# Side chains at a nanobody interface with O13800

The target was the protein with UniProt accession O13800, possibly a single domain of it.

Target sequence: MNQVTQFSGNSANLMLYWILKSYYSRFDRIMWIDTLGTFNPAALPLPCLEKTMLVRSFDAQGLKDAVDELESNLKSSEDQAYALCIDSFSNPIGLLMAQGNISFAHAFMMTLGRKCRILTRKFRLAVYLSTSLVYIKQLHLSKPALGNSWPFCLDHSYILEDQQHNKCLVHCNQSRKDLLGCSQLFLLLKGSFTHEYLTIDFYNGTPVSVSSKLHVSPSLYHSSTLNSPS

Starting nanobody (VHH), numbered sequentially along the chain: DVQLVESGGGLVQPGGSLRLSCAASGRTFSSYAVGWFRQAPGKEREFIGAISGSGGSTYYTVSEKGRFTISRDNSKNTLYLQMNSLRPEDTAVYYCAAKEYFTAVSYSDYDYWGQGTLVTVSS

Predicted complex (target, then binder):
Amino acid sequence: MNQVTQFSGNSANLMLYWILKSYYSRFDRIMWIDTLGTFNPAALPLPCLEKTMLVRSFDAQGLKDAVDELESNLKSSEDQAYALCIDSFSNPIGLLMAQGNISFAHAFMMTLGRKCRILTRKFRLAVYLSTSLVYIKQLHLSKPALGNSWPFCLDHSYILEDQQHNKCLVHCNQSRKDLLGCSQLFLLLKGSFTHEYLTIDFYNGTPVSVSSKLHVSPSLYHSSTLNSPS
Amino acid sequence: DVQLVESGGGLVQPGGSLRLSCAASGRTFSSYAVGWFRQAPGKEREFIGAISGSGGSTYYTVSEKGRFTISRDNSKNTLYLQMNSLRPEDTAVYYCAAKEYFTAVSYSDYDYWGQGTLVTVSS
Repeated sequence: MNQVTQFSGNSANLMLYWILKSYYSRFDRIMWIDTLGTFNPAALPLPCLEKTMLVRSFDAQGLKDAVDELESNLKSSEDQAYALCIDSFSNPIGLLMAQGNISFAHAFMMTLGRKCRILTRKFRLAVYLSTSLVYIKQLHLSKPALGNSWPFCLDHSYILEDQQHNKCLVHCNQSRKDLLGCSQLFLLLKGSFTHEYLTIDFYNGTPVSVSSKLHVSPSLYHSSTLNSPS
Repeated sequence: DVQLVESGGGLVQPGGSLRLSCAASGRTFSSYAVGWFRQAPGKEREFIGAISGSGGSTYYTVSEKGRFTISRDNSKNTLYLQMNSLRPEDTAVYYCAAKEYFTAVSYSDYDYWGQGTLVTVSS
């Protein structure tokens, strides 16, 4: 059963590229919804690009139309495995909220998120989302955007925290109880997700690496720093 | 029914640009999703991209690497294809097409087709 996975942070789109670069052979078709206009085809191998449909949607209605188009494709191709990447989900929702009707924007967001989750249960579909972080000044912490109800639409949520020296920490923010655990890992971001001592744990289609020193430490599973701001 | 007429094709040098137009007549243009296709001699018709009826979403094959831009002007019932950095392999007959309901990106799903306009990129 495929799942809805969120990556939040400035480097979140790199995880989407890394997932496709690593696993595009598992999918027959890929839809990439680009809401920021920042899609970089050089980040993906040509065989991956050849099965990828780029959708540019800069508002919430365009995002919904793209998901409805995906649903139509899934219904007509039940034997095929699909990946949906949305970079970024939070931007068009945030623009809709800024128009002043926050109750409508929230309902729109939740309806769309529930639809994505239902599609992953009904069809051979994996959904990968990127979202921004919201900085909480009094706590010196960042948390995923879109508020407290949004996580109910997700199976997994990871926070990417950029570090010095082209590194990024990946923190598990949320994982459903009915799935095998999640790992939080130290990632090296230097134009790619590679490091000499990476150990990959694939609960959500996302490989990660761990050094032998980090493997002995409970800090790999220590998510309390990111869970404190709730 | 909707009728579609392409224009703007012609001879262009490599590295050049062209803007194709597709004029629609008949039923309300804004109710259609519209797209561009091309067919080089001896090849299958190839999807380039499409735009929703509202213009809020555009869909592209990634093989064009961002050289092509689709837009529409519903007040003029016109679809556009801006092509930049043209290469000899872009030589083809270019078609616009329309469908009443936005569905999967496939030329079997489009109901209405123009006659085509020839683009030749010489070198």

All structures and outcomes here were computed, so better and worse refer to predictions, not to measured affinities.

## The framework and the target patch around L49

Round 1 made the framework mutation V62I, adding one carbon to a branched side chain. The starting design had no reliably modelled position on the target, so V62 had no assignable contacts. Computed binding stayed about level, and the start remained the baseline. The isoleucine variant could not be placed with confidence either.

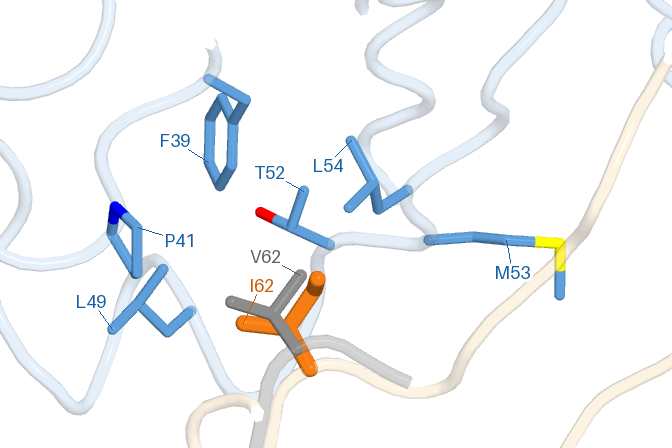
The V62I site is shown with the old side chain in gray, the new one in orange, and target residues including F39, L49 and L54 in blue. Throughout, dashed lines are the polar contacts of just the one model drawn; some don't hold up in repeat predictions, and the text doesn't count them.

Round 2 replaced the same valine, still without defined partners, with an aromatic residue: V62F. The design was predicted to bind far better and became the baseline. F62 lay against target F39, P41, L49, T52 and L54. This patch is mostly nonpolar, and the broad ring probably covered enough of it to anchor the nanobody.

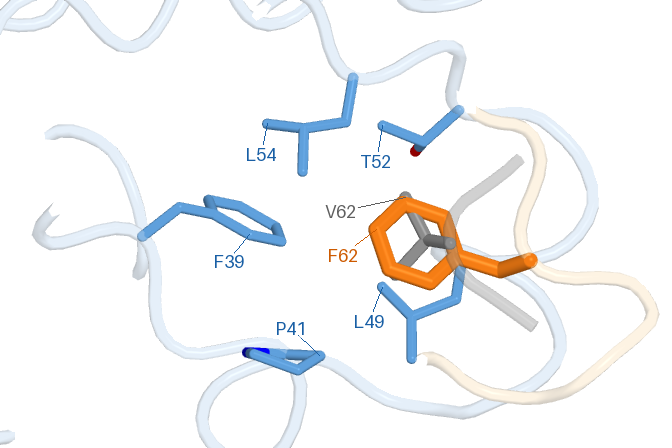
V62F is shown with target F39, P41, L49, T52 and L54.

Round 3 combined T61A and F62I. Framework residue T61 had only grazed target T52 and M53, while F62 had occupied the nonpolar patch. Computed binding probably went down, and the baseline was kept. The nanobody shifted, bringing I62 against target S72 and A61 just within reach of target E69, while binder K65 left target L46. The move suggested that the ring had helped hold the pose, although the two mutations were not separated.

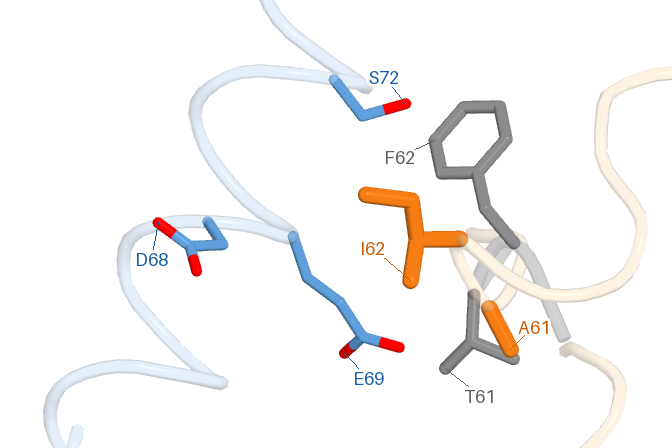
F62I and T61A are shown near target D68, E69 and S72, with the old binder superimposed on the new pose.

Round 4 made T61A and F62V at the same two sites, together with S106F in CDR3, where the serine had no lasting target contact. Computed binding fell sharply, and the mutations were discarded. V62 reached target L49, T52 and L54 but missed F39 and P41. F106 met target M31, M53, E69 and N73, and binder S57 gained a hydrogen bond to the backbone of target G62. However, binder K65 lost target L46, and the backbone of binder V105 lost its hydrogen bond to target E69. These losses may have outweighed the new contacts.

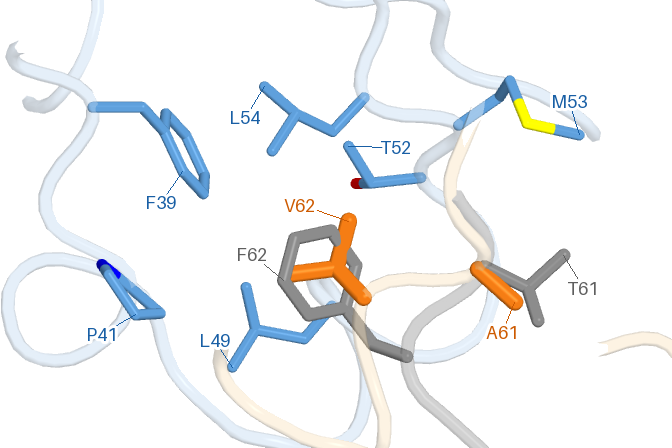
F62V and T61A are shown with target F39, P41, L49 and T52 through L54.

Round 5 joined T61A and F62I to K65W, replacing the framework lysine that had rested on target L46. This design was predicted to bind far worse, leaving the baseline unchanged. A61 had no stable partner, I62 touched target F39, L49 and L54, and W65 touched target P41. Binder S57 bonded to the backbone of target G62, and binder F102 reached target D68 and S72, but the bond from V105 to target E69 was again lost. A nearby tryptophan apparently could not stand in for F62 in this combination.

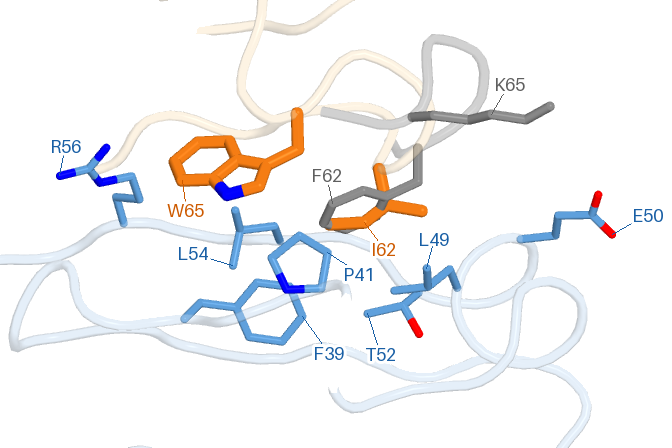
F62I and K65W are shown among target residues including F39, P41, L49 and L54.

Round 6 combined T61A and F62V with T103R, at a CDR3 threonine that had no consistent contact. Computed binding went down, and the set was not retained. V62 touched only target L49 and T52, R103 merely brushed target E69 and S72, and binder K65 lost target L46. The arginine formed no salt bridge and probably offered little to offset the reduced coverage of the patch.

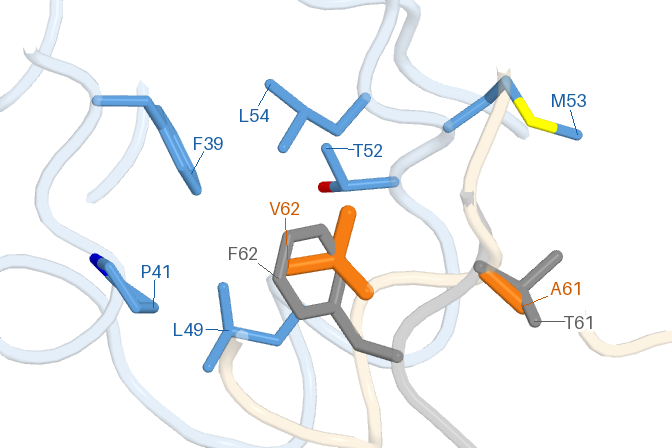
F62V and T61A are shown beside target residues including L49, T52, M53 and L54.

## CDR2 along the target strand

Round 7 added three CDR2 mutations, S52T, G53S and T58E, to T61A and F62V. Binder S52 and G53 had made no persistent contacts, whereas T58 had shared a backbone hydrogen bond with target R56. The design was predicted to bind slightly better, and all five mutations entered the baseline.

E58 kept the backbone bond and added a salt bridge to target R56, against which binder Y60 now also packed. Binder positions 52 and 53 remained unengaged, A61 skimmed target T52 and M53, V62 covered target L49, T52 and L54, and K65 lost target L46. Pairing glutamate with arginine plausibly compensated for the missing ring, though no mutation was tested alone.

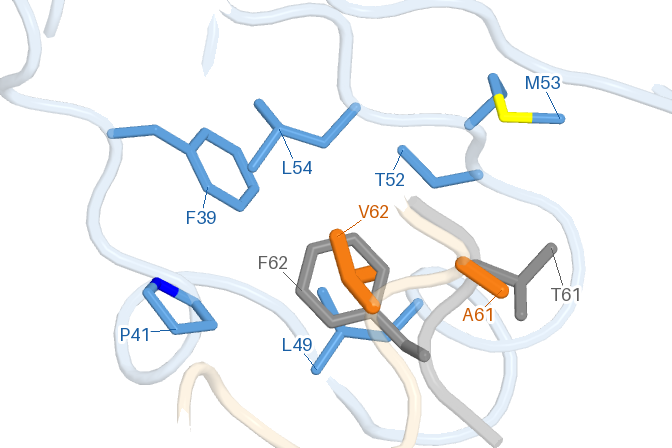
F62V and T61A are shown against target F39, P41, L49, T52, M53 and L54.

Round 8 made the reversion E58T along with S106L in CDR3. E58 had held the salt bridge, and in this baseline the backbone of S106 had bonded to target E69. Computed binding dropped, so both mutations were set aside. T58 retained only the backbone bond, and binder Y60 lost target R56. L106 packed against target M53 without the bond to E69. New contacts from binder S63 to target E50, and from K65 to target L46 and L49, seemed insufficient compensation. The result fitted a useful role for E58, but the leucine could also have contributed.

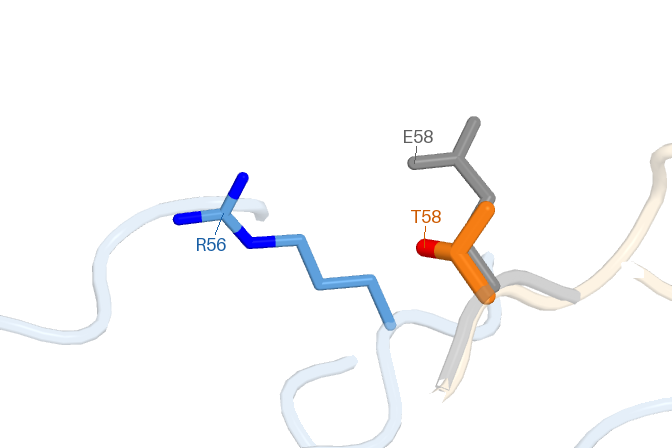
E58T is shown next to target R56.

## CDR2, CDR3 and the target helix around E69

Round 9 introduced G56N in CDR2 with V105L and S106Y in CDR3. G56 had lightly touched target R56, S57 and F58, and both CDR3 residues had bonded to target E69 through their backbones. Computed binding went up, and this design became the baseline.

N56 formed a backbone hydrogen bond with target F58, and both bonded to and packed against target D59. L105 preserved the bond to target E69, binder A104 added another, and Y106 lay against target M53 and N73. An amide suits a polar loop, and tyrosine suits a mixed polar and nonpolar surface, so either might have helped. The credit could not be divided among the three mutations.

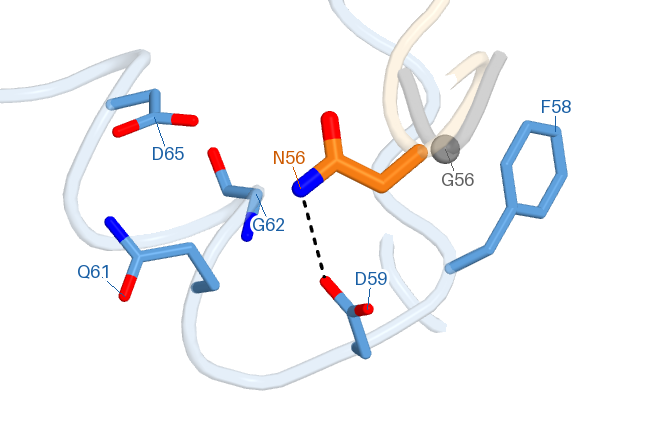
G56N is shown with target F58, D59, Q61, G62 and D65.

Round 10 paired S57T in CDR2 with T103R in CDR3. Binder S57 had hydrogen-bonded to target S57 and the backbone of target G62, while T103 had grazed target E69 and S72. The design was predicted to bind about equally well, and the baseline stood. T57 made only glancing contacts with target V55 through F58 and G62, as did R103 along the helix. Binder V62 gained target F39 and a backbone bond to target T52, and the Y106 backbone bonded to target E69, perhaps balancing the serine's lost bonds.

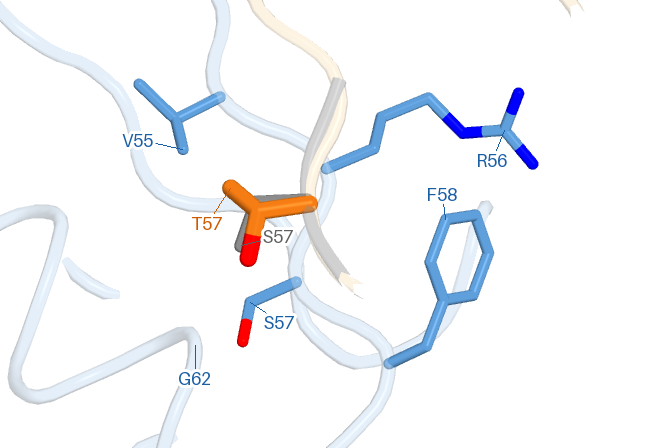
Binder S57T is shown alongside target V55 through F58 and G62.

Round 11 tested A104Q alone, at a CDR3 alanine whose backbone had bonded to target E69. Computed binding scarcely moved, and alanine was retained. Q104 kept that bond, packed against target S72, and hydrogen-bonded to its backbone and to target S76. Binder T103 also settled against target S72. Meanwhile, N56 met target G62 and exchanged its bond to target D59 for one to D65, and Y60 lost target R56. Surface hydrogen bonds compete with water, which may explain why the additions brought no net gain.

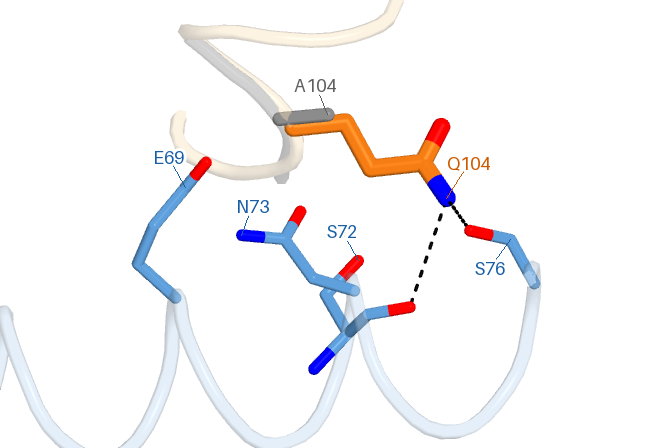
A104Q is shown with target E69, S72, N73 and S76.

Round 12 isolated S57T, again replacing the serine bonded to target S57 and G62. Predicted binding was essentially unchanged, and the mutation was not adopted. T57 bonded to and packed against target S57, binder K65 reached target P41, and Y106 bonded to target N73 and Y82. In exchange, N56 lost both hydrogen bonds and E58 lost its salt bridge. The interface seemed able to trade one set of polar contacts for another.

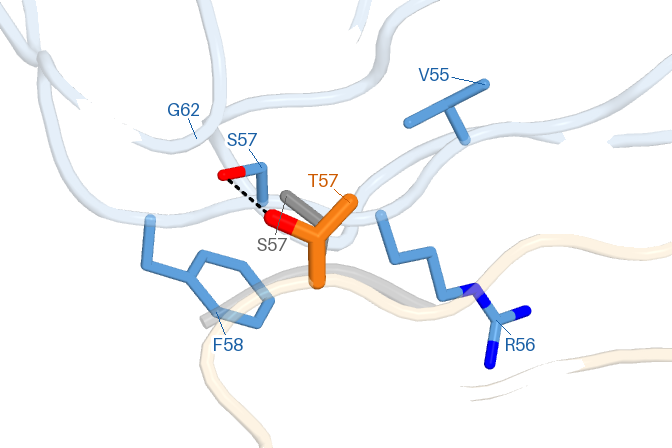
Binder S57T is shown with target V55, R56, S57, F58 and G62.

## Packing around target M53 and L54

Round 13 combined Y59F in CDR2 with T103R and L105M in CDR3. Y59 had rested on target M53, V55 and E69, T103 had brushed target E69 and S72, and the L105 backbone had bonded to target E69. The variant was predicted to bind worse and was dropped.

F59 kept target V55 and E69 but exchanged M53 for A66. R103 remained peripheral, and M105 added packing against target E69 to its backbone bond. New contacts arose from binder V62, E64 and Y106 to target T52, L46 and M31, respectively. However, the E58 salt bridge disappeared, Y60 stopped packing against target L54, and V62 left target L49. These scattered losses might explain the decline, but did not identify which mutation caused it.

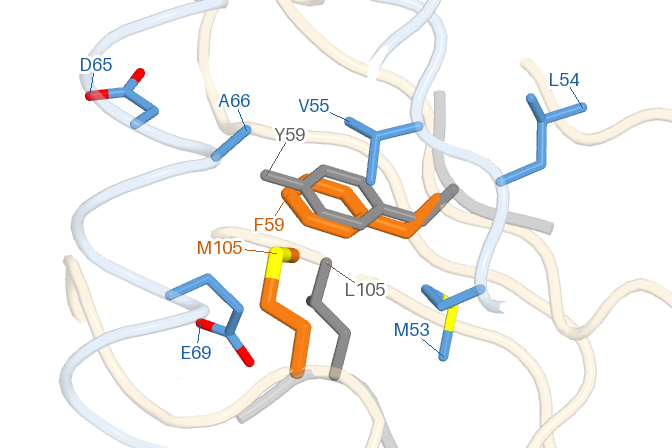
Y59F and L105M are shown with target residues including M53, V55, A66 and E69.

Round 14 made K65W in the framework and K99R in CDR3. K65 had leaned on target L49, and K99 had no regular partner. Computed binding held about steady, and the baseline was kept. R99 remained unengaged, whereas W65 spread across target F39, P41, L54 and R56. Binder V62 gained target F39, M53 and a backbone bond to T52, but Y59 lost target M53 and E69. Extra packing in one place was perhaps cancelled by its loss in another.

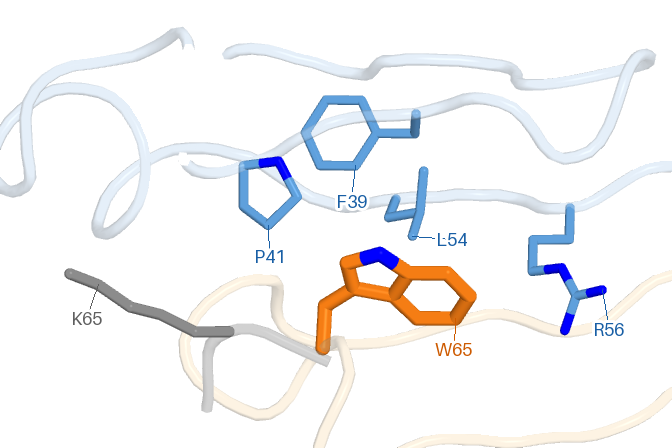
K65W is shown with target F39, P41, L54 and R56, with the old binder superimposed on the new pose.

## The interface as a whole

The best design came from round 9 and carried S52T, G53S, G56N, T58E, T61A, V105L and S106Y, with position 62 back at valine. It was predicted to bind far better than the start, with moderate confidence in the modelled interface.

Final sequence: DVQLVESGGGLVQPGGSLRLSCAASGRTFSSYAVGWFRQAPGKEREFIGAITSSGNSEYYAVSEKGRFTISRDNSKNTLYLQMNSLRPEDTAVYYCAAKEYFTALYYSDYDYWGQGTLVTVSS

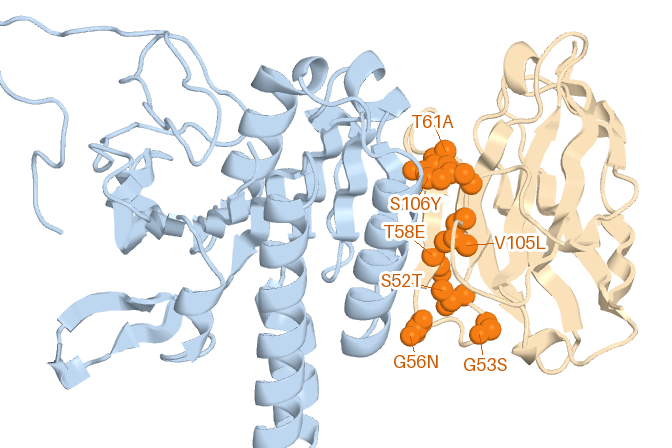
The final complex is shown with the target in pale blue, the binder in pale orange, and side chains that differ from the start as orange spheres.

The predictions favored a binder whose backbone paired with target F58, R56 and L54 through positions 56, 58 and 60. Along this stretch, the preferred design offered an amide at 56 for target D59, a small hydroxyl residue at 57, an acid at 58 for target R56, and tyrosines at 59 and 60. The patch around target L49 called for a hydrophobic residue at 62. Phenylalanine gave the only gain traced to a single mutation, although valine served once CDR2 had changed.

On the target helix, the favored arrangement had backbone hydrogen bonds from binder 104 and 105 to E69, with F102 against D65 and E69. Binder Y106 covered target M53 and N73, and binder F47 also met M53. The predictions argued against shrinking F62 without compensation elsewhere, and against combinations that loosened both the hydrophobic packing and the polar links to target R56 or E69. Larger side chains at binder 65, 103 and 104 brought no predicted gain in the designs tried, even when they added contacts.